# Side-chain swaps in a nanobody against a bacterial Ig-like domain

The target is a bacterial Ig-like domain-containing protein from Lactobacillaceae, possibly just one domain of it.

Target sequence: MASQASIDTKDSTLVAGPSTTWKVADNFVSATDEAGSALKLSDITVSGTVDPTKAGRYEVTYSYTDAAGNAVTKTATITVVASQASIDTKDST

Starting nanobody (VHH): QVQLQESGGGLVQPGGSLRLSCAASGSPVSDYYVGWYRQPPGKQREWVATIYRDGGTKYADSVKGRFAISRDNAKNTVYLQMNDLKPEDTAVYYCNADDYDEDSWGQGTQVTVSS

In silico complex, binder last:
Amino acid sequence: MASQASIDTKDSTLVAGPSTTWKVADNFVSATDEAGSALKLSDITVSGTVDPTKAGRYEVTYSYTDAAGNAVTKTATITVVASQASIDTKDST
Amino acid sequence: QVQLQESGGGLVQPGGSLRLSCAASGSPVSDYYVGWYRQPPGKQREWVATIYRDGGTKYADSVKGRFAISRDNAKNTVYLQMNDLKPEDTAVYYCNADDYDEDSWGQGTQVTVSS
């Protein structure tokens, strides 16, 4: 029913590297409150973090608690894969 | 920090159209979830429309089919095309850009729909 909040997320894959970035917004798609209005990402409580320089599987959880105290949660998986990294310039910064 | 400036508001007759602009500076607008909100006289601010980073859109039921949100990345601007305007659309319209780390608002632009 439109009176219940919802959160949509997406999973992603990144290649590990010193120039690879990750932000909370990258795995968030949309959210609606209990009245069906869009929630802003800044209204969402987020836990978990991603180290985009280290291969591994990471989970980030997005949650929202409505005015009646009902919680909605959604977890996104971010897979950071190992790079065929090589030193590509004299100064690999 | 992204800075936002709304424009395009004004007085219009019922059934008319306006296009609002939300010009962004300081950061690419495409990095944000951008929404239009409105505050009718004597009422709380309410959500109108959102454009997501991937270009997808969502609308409040009260404006579906009449309003269209869009983004022009070359001009760093988000628009709200408002058609078939009604007196109940009268409000100050605000643009919001949100990427979790920032939650930025413009100053608002007045839209008045009356005979």
């Amino acid at each position: 029913m439109a009176s219940q909040a919802s959160i949509d997320t997406k999973d992603s894959t990144l290649v590990a590297g010193p120039s690879t970035t990750w932000k909370v917004a990258d795995n968030f798609v949309s959210a609606t409150d209990e009245a069906g209005s869009a929630l802003k990402l800044s209204d969402i409580t987020v836990s978990g973090t991603v180290d985009p320089t280290k291969a591994g599987r990471y989970e980030v959880t997005y949650s929202y608690t409505d005015a009646a105290g009902n919680a909605v949660t959604k977890t996104a998986t971010i897979t950071v894969v190992a790079s065929q990294a090589s030193i590509d310039t004299k100064d690999s910064t | 920090q992204v800075q936002l400036q709304e424009s395009g508001g004004g007085l219009v007759q019922p059934g008319g159209s306006l296009r609002l602009s939300c010009a962004a500076s300081g950061s690419p607008v495409s990095d944000y979830y951008v929404g239009w909100y409105r505050q009718p006289p004597g009422k709380q601010r309410e959500w109108v429309a959102t454009i997501y980073r991937d270009g997808g859109t969502k609308y409040a039921d009260s404006v579906k089919g009449r309003f269209a949100i869009s983004r022009d990345n070359a001009k760093n601007t988000v628009y709200l095309q408002m058609n078939d305007l009604k007196p109940e659309d009268t409000a100050v319209y605000y643009c919001n850009a949100d990427d979790y780390d920032e939650d930025s608002w413009g100053q608002g632009t007045q839209v008045t729909v009356s005979s």

Residues are numbered sequentially along each chain, not by an antibody scheme, and belong to the binder unless marked as the target's. All structures and binding effects here were computed, not measured.

The site ran mainly from target Val24 to Val46, mixing helix, strand and loop. CDR1 and CDR2 faced the stretch from target Ala25 to Thr32, CDR3 lay around target Lys40, Leu41 and Ser42, and framework aromatics covered target Ser37, Ala38 and Lys40. Each variant was compared with the working design, the best so far.

## 1. Positions 33, 52 and 96

The swaps were Tyr33 to Gln, Tyr52 to Asn and Asn96 to Ser. Tyr33 (CDR1) had contacted target Ala25, Phe28 and Leu41, Tyr52 (CDR2) target Ser30, and Asn96 (CDR3) had grazed target Lys40.

The variant was predicted to boost binding and became the working design. Gln33 hydrogen-bonded to the target's Leu39 backbone and Ser96 to its Lys40, while Asn52 made little contact. The new bonds may have helped, but no swap was tested alone.

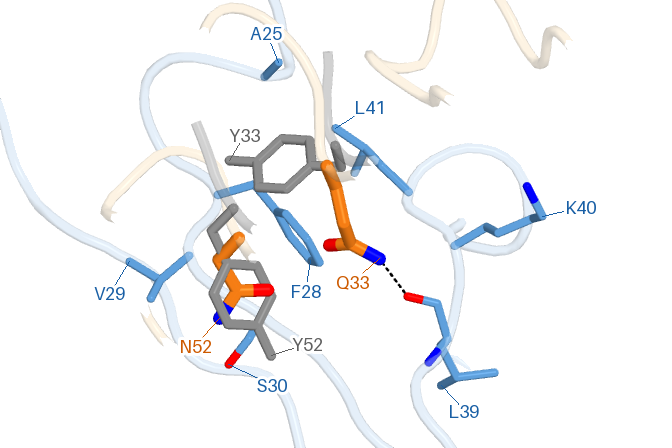
Tyr33 to Gln and Tyr52 to Asn near target Phe28, Ser30 and Leu39, with old side chains gray, new ones orange and target residues blue. In every panel, a dashed line is a polar contact in that particular model; the text goes by what most predictions agree on, which may be fewer bonds.

## 2. Positions 33, 100 and 102

This variant took Gln33 to Tyr, Tyr100 to Ser and Glu102 to Asp. Gln33 had bonded to target Leu39, Tyr100 (CDR3) had covered target Val24, Leu41 and Val46, and Glu102 had no steady partner.

It came out far behind in the prediction. The binder shifted, Tyr33 met target Ala25, Phe28 and Val29, and Ser100 reached only target Val24. Uncovering a hydrophobic patch plausibly contributed.

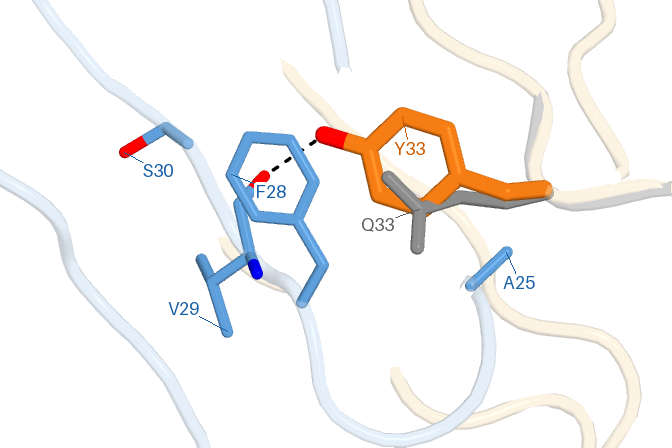
Gln33 to Tyr near target Ala25, Phe28 and Val29, with the old binder laid onto the new pose.

## 3. Positions 53 and 99

Arg53 to Lys was paired with Asp99 to Thr. Arg53 (CDR2) had formed a salt bridge with target Asp26 and a hydrogen bond to the target's Ala25 backbone. Asp99 (CDR3) had only brushed target Ala25 and Leu41.

The pair was computed to be highly unfavorable, with no reliable placement on the target. Lysine keeps the charge but lacks arginine's broad hydrogen-bonding head, though Thr99 could also be responsible.

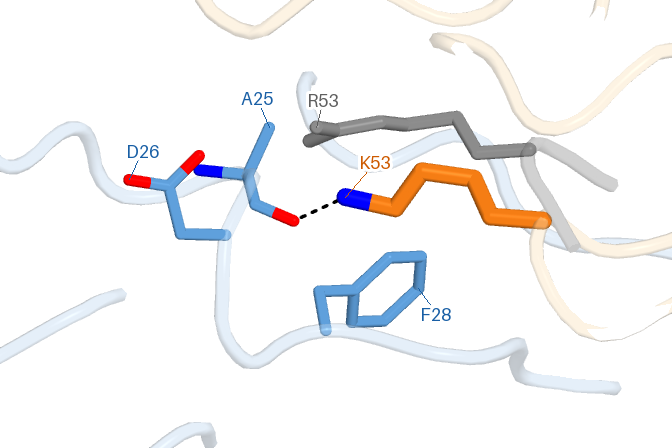
Arg53 to Lys beside target Ala25, Asp26 and Phe28.

## 4. Position 99

Asp99, skimming target Ala25 and Leu41, was changed to Asn.

The swap was predicted to be harmless, but brought no gain and was not kept. Asn99 made the same faint contacts, suggesting that the charge was dispensable.

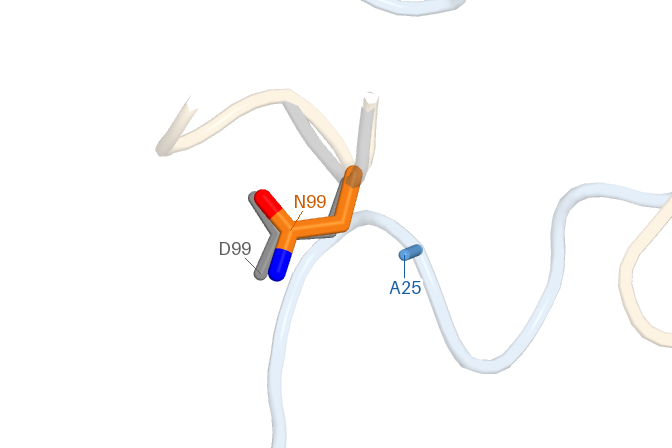
Asp99 to Asn beside target Ala25.

## 5. Positions 98 and 99

Asp98 to Leu accompanied Asp99 to Thr. Unlike its lightly engaged neighbor, Asp98 had hydrogen-bonded to the target's Leu41 and Ser42 backbone and Ser42 side chain.

Predicted binding diminished sharply, and the pose became uncertain. Leucine's side chain cannot accept hydrogen bonds, a likely cost, although Thr99 again confounded the comparison.

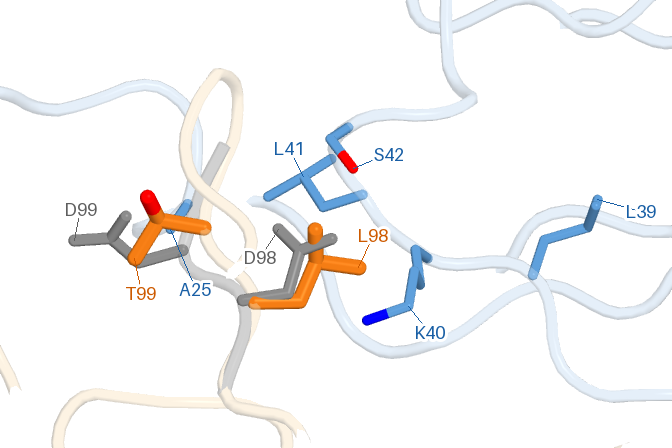
Asp98 to Leu and Asp99 to Thr near target Leu41 and Ser42, with the variant laid onto the earlier pose.

## 6. Position 54

Asp54 in CDR2, which had scarcely reached target Val29, was swapped to Tyr.

This was predicted to be helpful, and Tyr54 joined the working design. It lay against target Lys10 and Val29 and hydrogen-bonded to the target's Asp26 backbone. That added reach apparently outweighed Asp98 losing its bonds to target Ser42.

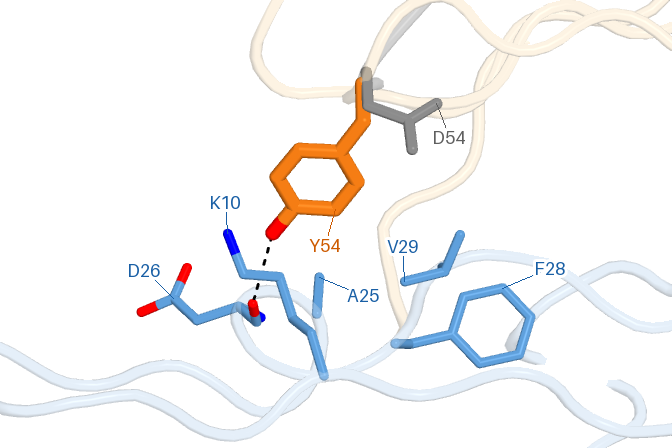
Asp54 to Tyr among target Lys10, Asp26 and Val29.

## 7. Positions 54, 96 and 99

The swaps were Tyr54 to Phe, Ser96 to Trp and Asp99 to Leu. Tyr54 had bonded to target Asp26 and Ser96 to target Lys40, while Asp99 touched little.

Together they were predicted to be very harmful, leaving no dependable pose. Lost hydroxyls or crowding by tryptophan could each have contributed.

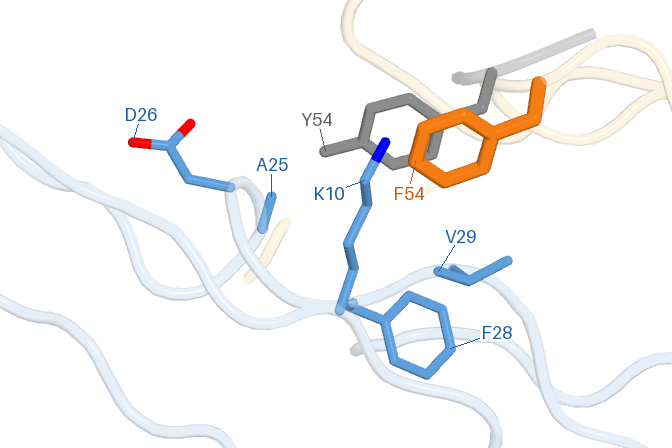
Tyr54 to Phe near target Lys10, Asp26 and Val29.

## 8. Positions 96, 100 and 103

This variant combined Ser96 to Ala, Tyr100 to His and Asp103 to Gly, all in CDR3. Ser96 and Asp103 had held target Lys40 by a hydrogen bond and a salt bridge, and Tyr100 had covered the hydrophobic patch.

The prediction put it far behind, without a convincing complex. Removing the lysine's polar partners while shrinking the ring probably cost too much.

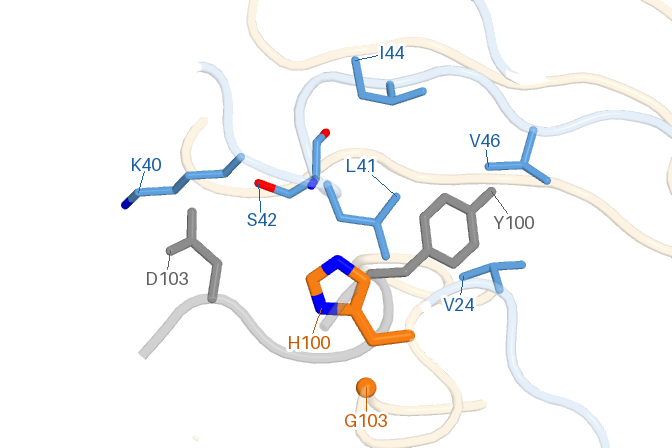
Tyr100 to His and Asp103 to Gly near target Val24, Lys40, Leu41 and Val46.

## 9. Positions 33 and 52

Gln33 to Val came with Asn52 to Trp. Gln33 had bonded to the target's Leu39 backbone, and Asn52 had rested on target Val29.

The pair came out ahead in the prediction and was carried forward. Val33 met target Phe28, Trp52 spread across target Val29, Ser30 and Ala38, and Asp98 regained its bonds to target Ser42. Broader nonpolar contact was a likely benefit, though the credit cannot be divided.

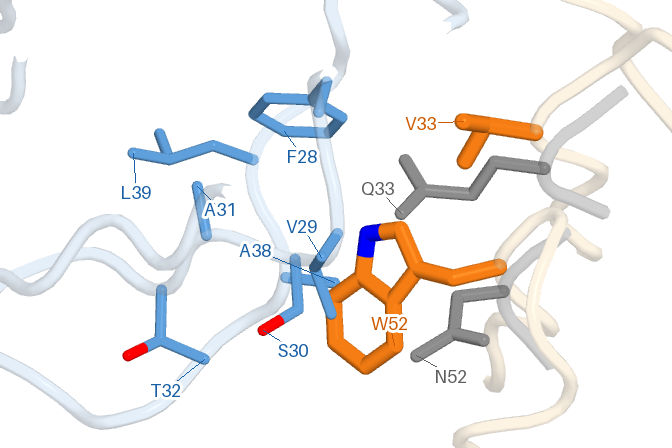
Asn52 to Trp and Gln33 to Val near target Phe28, Val29, Ser30 and Ala38.

## 10. Positions 98, 100 and 103

Here the swaps were Asp98 to Ile, Tyr100 to Leu and Asp103 to Phe. The aspartates had engaged target Leu41, Ser42 and Lys40, and the tyrosine the hydrophobic patch.

The combination was computed to be strongly unfavorable, and no trustworthy pose emerged. Nonpolar side chains presumably could not replace the hydrogen bonds and salt bridge.

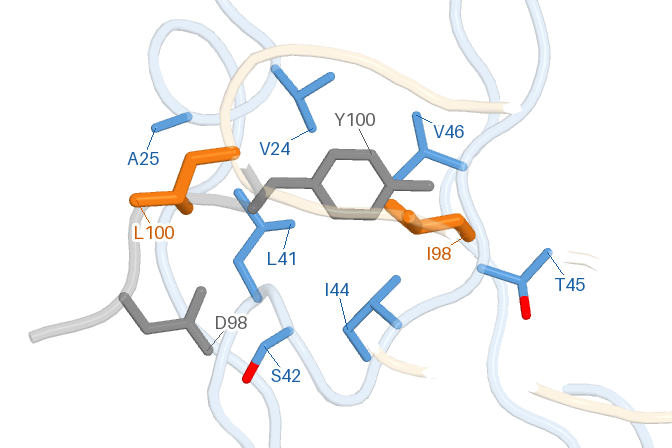
Tyr100 to Leu and Asp98 to Ile near target Val24, Leu41, Ser42 and Val46.

## 11. Position 99

Asp99, now grazing target Lys23, Ala25 and Leu41, was changed to Phe.

The swap was predicted to diminish binding greatly. Phe99 pressed against target Lys23 and Ala25, but Ser96 lost its bond to target Lys40. The ring may have disturbed CDR3 despite adding contact.

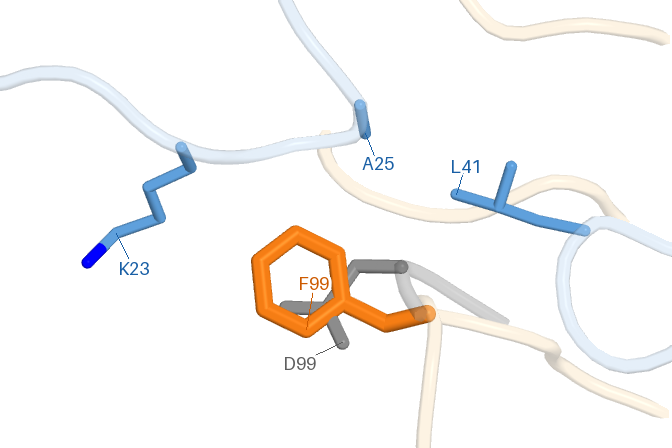
Asp99 to Phe near target Lys23, Ala25 and Leu41.

## 12. Position 50

Thr50 in CDR2, resting on target Ala38, was swapped to Phe.

This variant came out behind in the prediction. Phe50 extended to target Leu39 and Lys40, while Ser96 lost its bond to that lysine, perhaps through crowding.

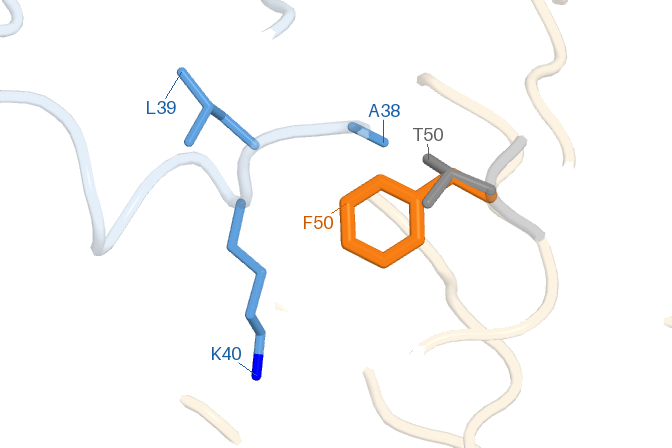
Thr50 to Phe beside target Ala38, Leu39 and Lys40.

## 13. Position 99

Asp99 to Leu replaced the residue skirting target Lys23, Ala25 and Leu41.

The change was predicted to be harmful. Leu99 only brushed target Ala25 and Leu41, and the contacts offered no clear explanation. The loop itself may prefer a small polar residue here.

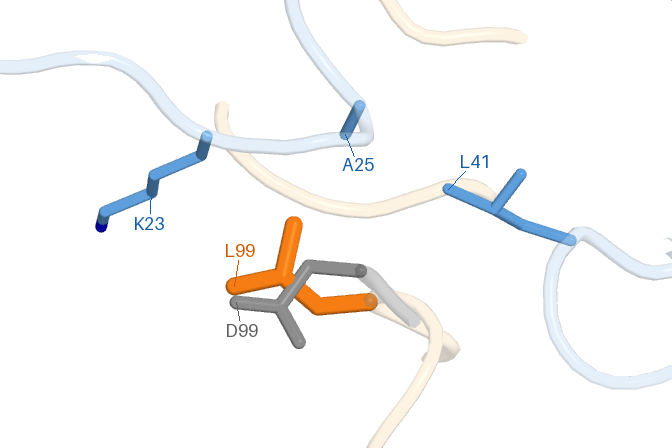
Asp99 to Leu near target Lys23, Ala25 and Leu41.

## 14. Positions 52 and 100

Trp52 to Leu was combined with Tyr100 to Arg. Trp52 had spanned target Val29, Ser30 and Ala38, and Tyr100 target Val24, Leu41 and Val46.

Computed binding fell steeply, and the binder moved. Leu52 met target Lys10 instead, while Arg100 bonded to the target's Leu41 and Ile44 backbone but missed its Val46. Those bonds apparently could not offset the lost aromatic packing.

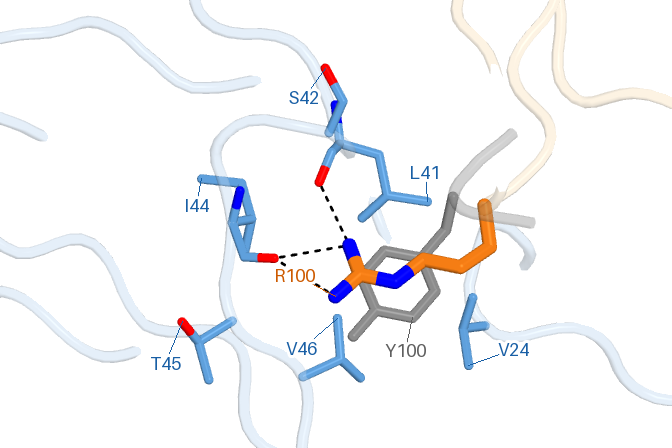
Tyr100 to Arg near target Val24, Leu41, Ile44 and Val46.

## 15. Positions 52 and 100

Trp52 to Leu was next paired with Tyr100 to Val, removing the same rings from around target Val29 and Val24.

This was computed to be very unfavorable. In a displaced pose, Leu52 touched target Lys10 and Val100 only target Val24. Hydrophobic character without the rings' breadth seemed insufficient, though neither swap was isolated.

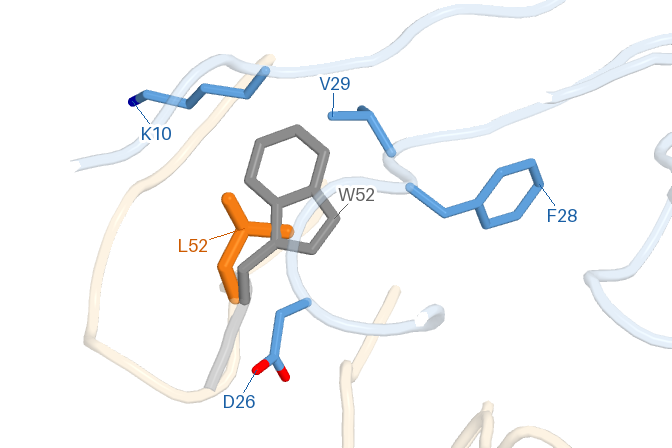
Trp52 to Leu near target Lys10 and Val29, with the old binder laid onto the new pose.

## 16. Positions 53, 54 and 96

The swaps were Arg53 to His, Tyr54 to Leu and Ser96 to Ile. Arg53 and Tyr54 had both engaged target Asp26, and Ser96 target Lys40.

The variant finished far behind in the prediction. His53 bonded to the target's Ala25 and Phe28 backbone, and Leu54 still covered target Lys10 and Val29. Neither held target Asp26, however, and Ile96 had no steady partner, so lost polar contacts were the likely cause.

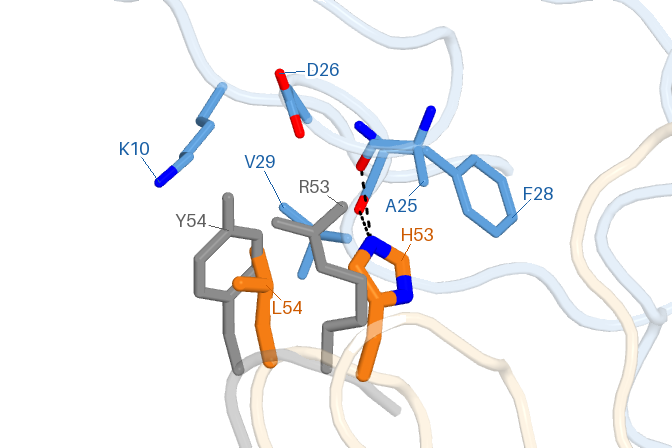
Tyr54 to Leu and Arg53 to His near target Lys10, Ala25, Asp26 and Val29.

## 17. Position 53

Arg53, the partner of target Ala25 and Asp26, was changed to Ser.

This single swap was predicted to be severely harmful. Ser53 hardly reached target Ala25, and both the salt bridge and the backbone bond disappeared. Together with the Lys and His variants, this suggested a need for arginine's reach, charge and shape.

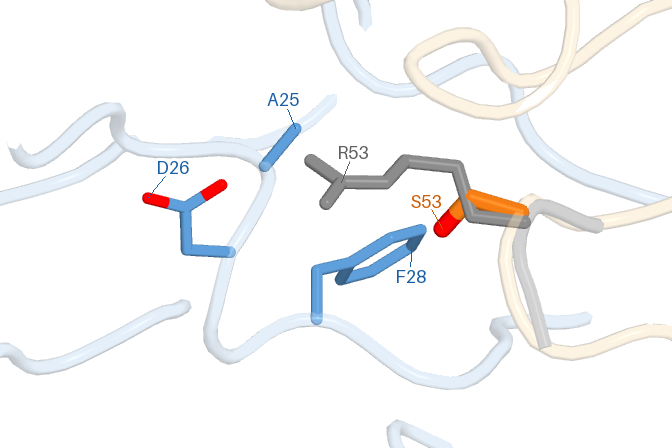
Arg53 to Ser beside target Ala25, Asp26 and Phe28.

## What this target wants

Variant 9 was the best overall, predicted to bind far better than the start through a confidently modelled interface. Its net swaps were Tyr33 to Val, Tyr52 to Trp, Asp54 to Tyr and Asn96 to Ser.

Final design: QVQLQESGGGLVQPGGSLRLSCAASGSPVSDYVVGWYRQPPGKQREWVATIWRYGGTKYADSVKGRFAISRDNAKNTVYLQMNDLKPEDTAVYYCSADDYDEDSWGQGTQVTVSS

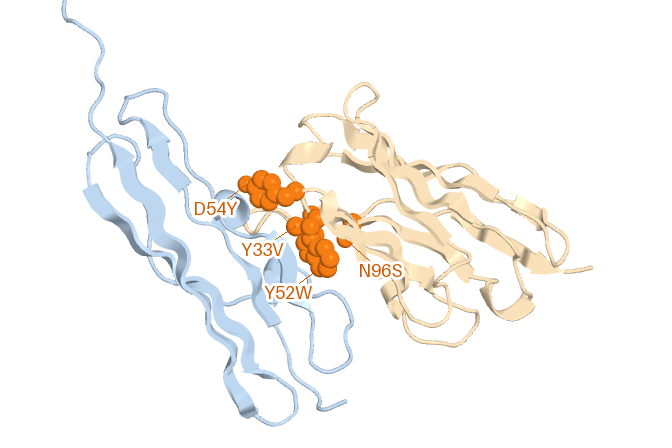
The final complex, with the target pale blue, the binder pale orange and side chains that differ from the start as orange spheres.

The predictions most directly favored Arg53 and Tyr54, which engaged target Asp26 by a salt bridge and a backbone hydrogen bond. Combined swaps also pointed to broad aromatics at 52, over target Val29, Ser30 and Ala38, and at 100, over target Val24, Leu41 and Val46, with compact Val33 against target Phe28. Around target Lys40 to Ser42, they favored polar partners: Ser96, Asp98 and Asp103. Framework Tyr37 and Trp47 added packing but were never varied.

The predictions argued against shortening Arg53, replacing the CDR3 polar partners with nonpolar residues, and adding hydrophobic bulk at 50 or 99. They favored keeping Thr at 50 and Asp or Asn at 99, even where a larger side chain touched more of the target.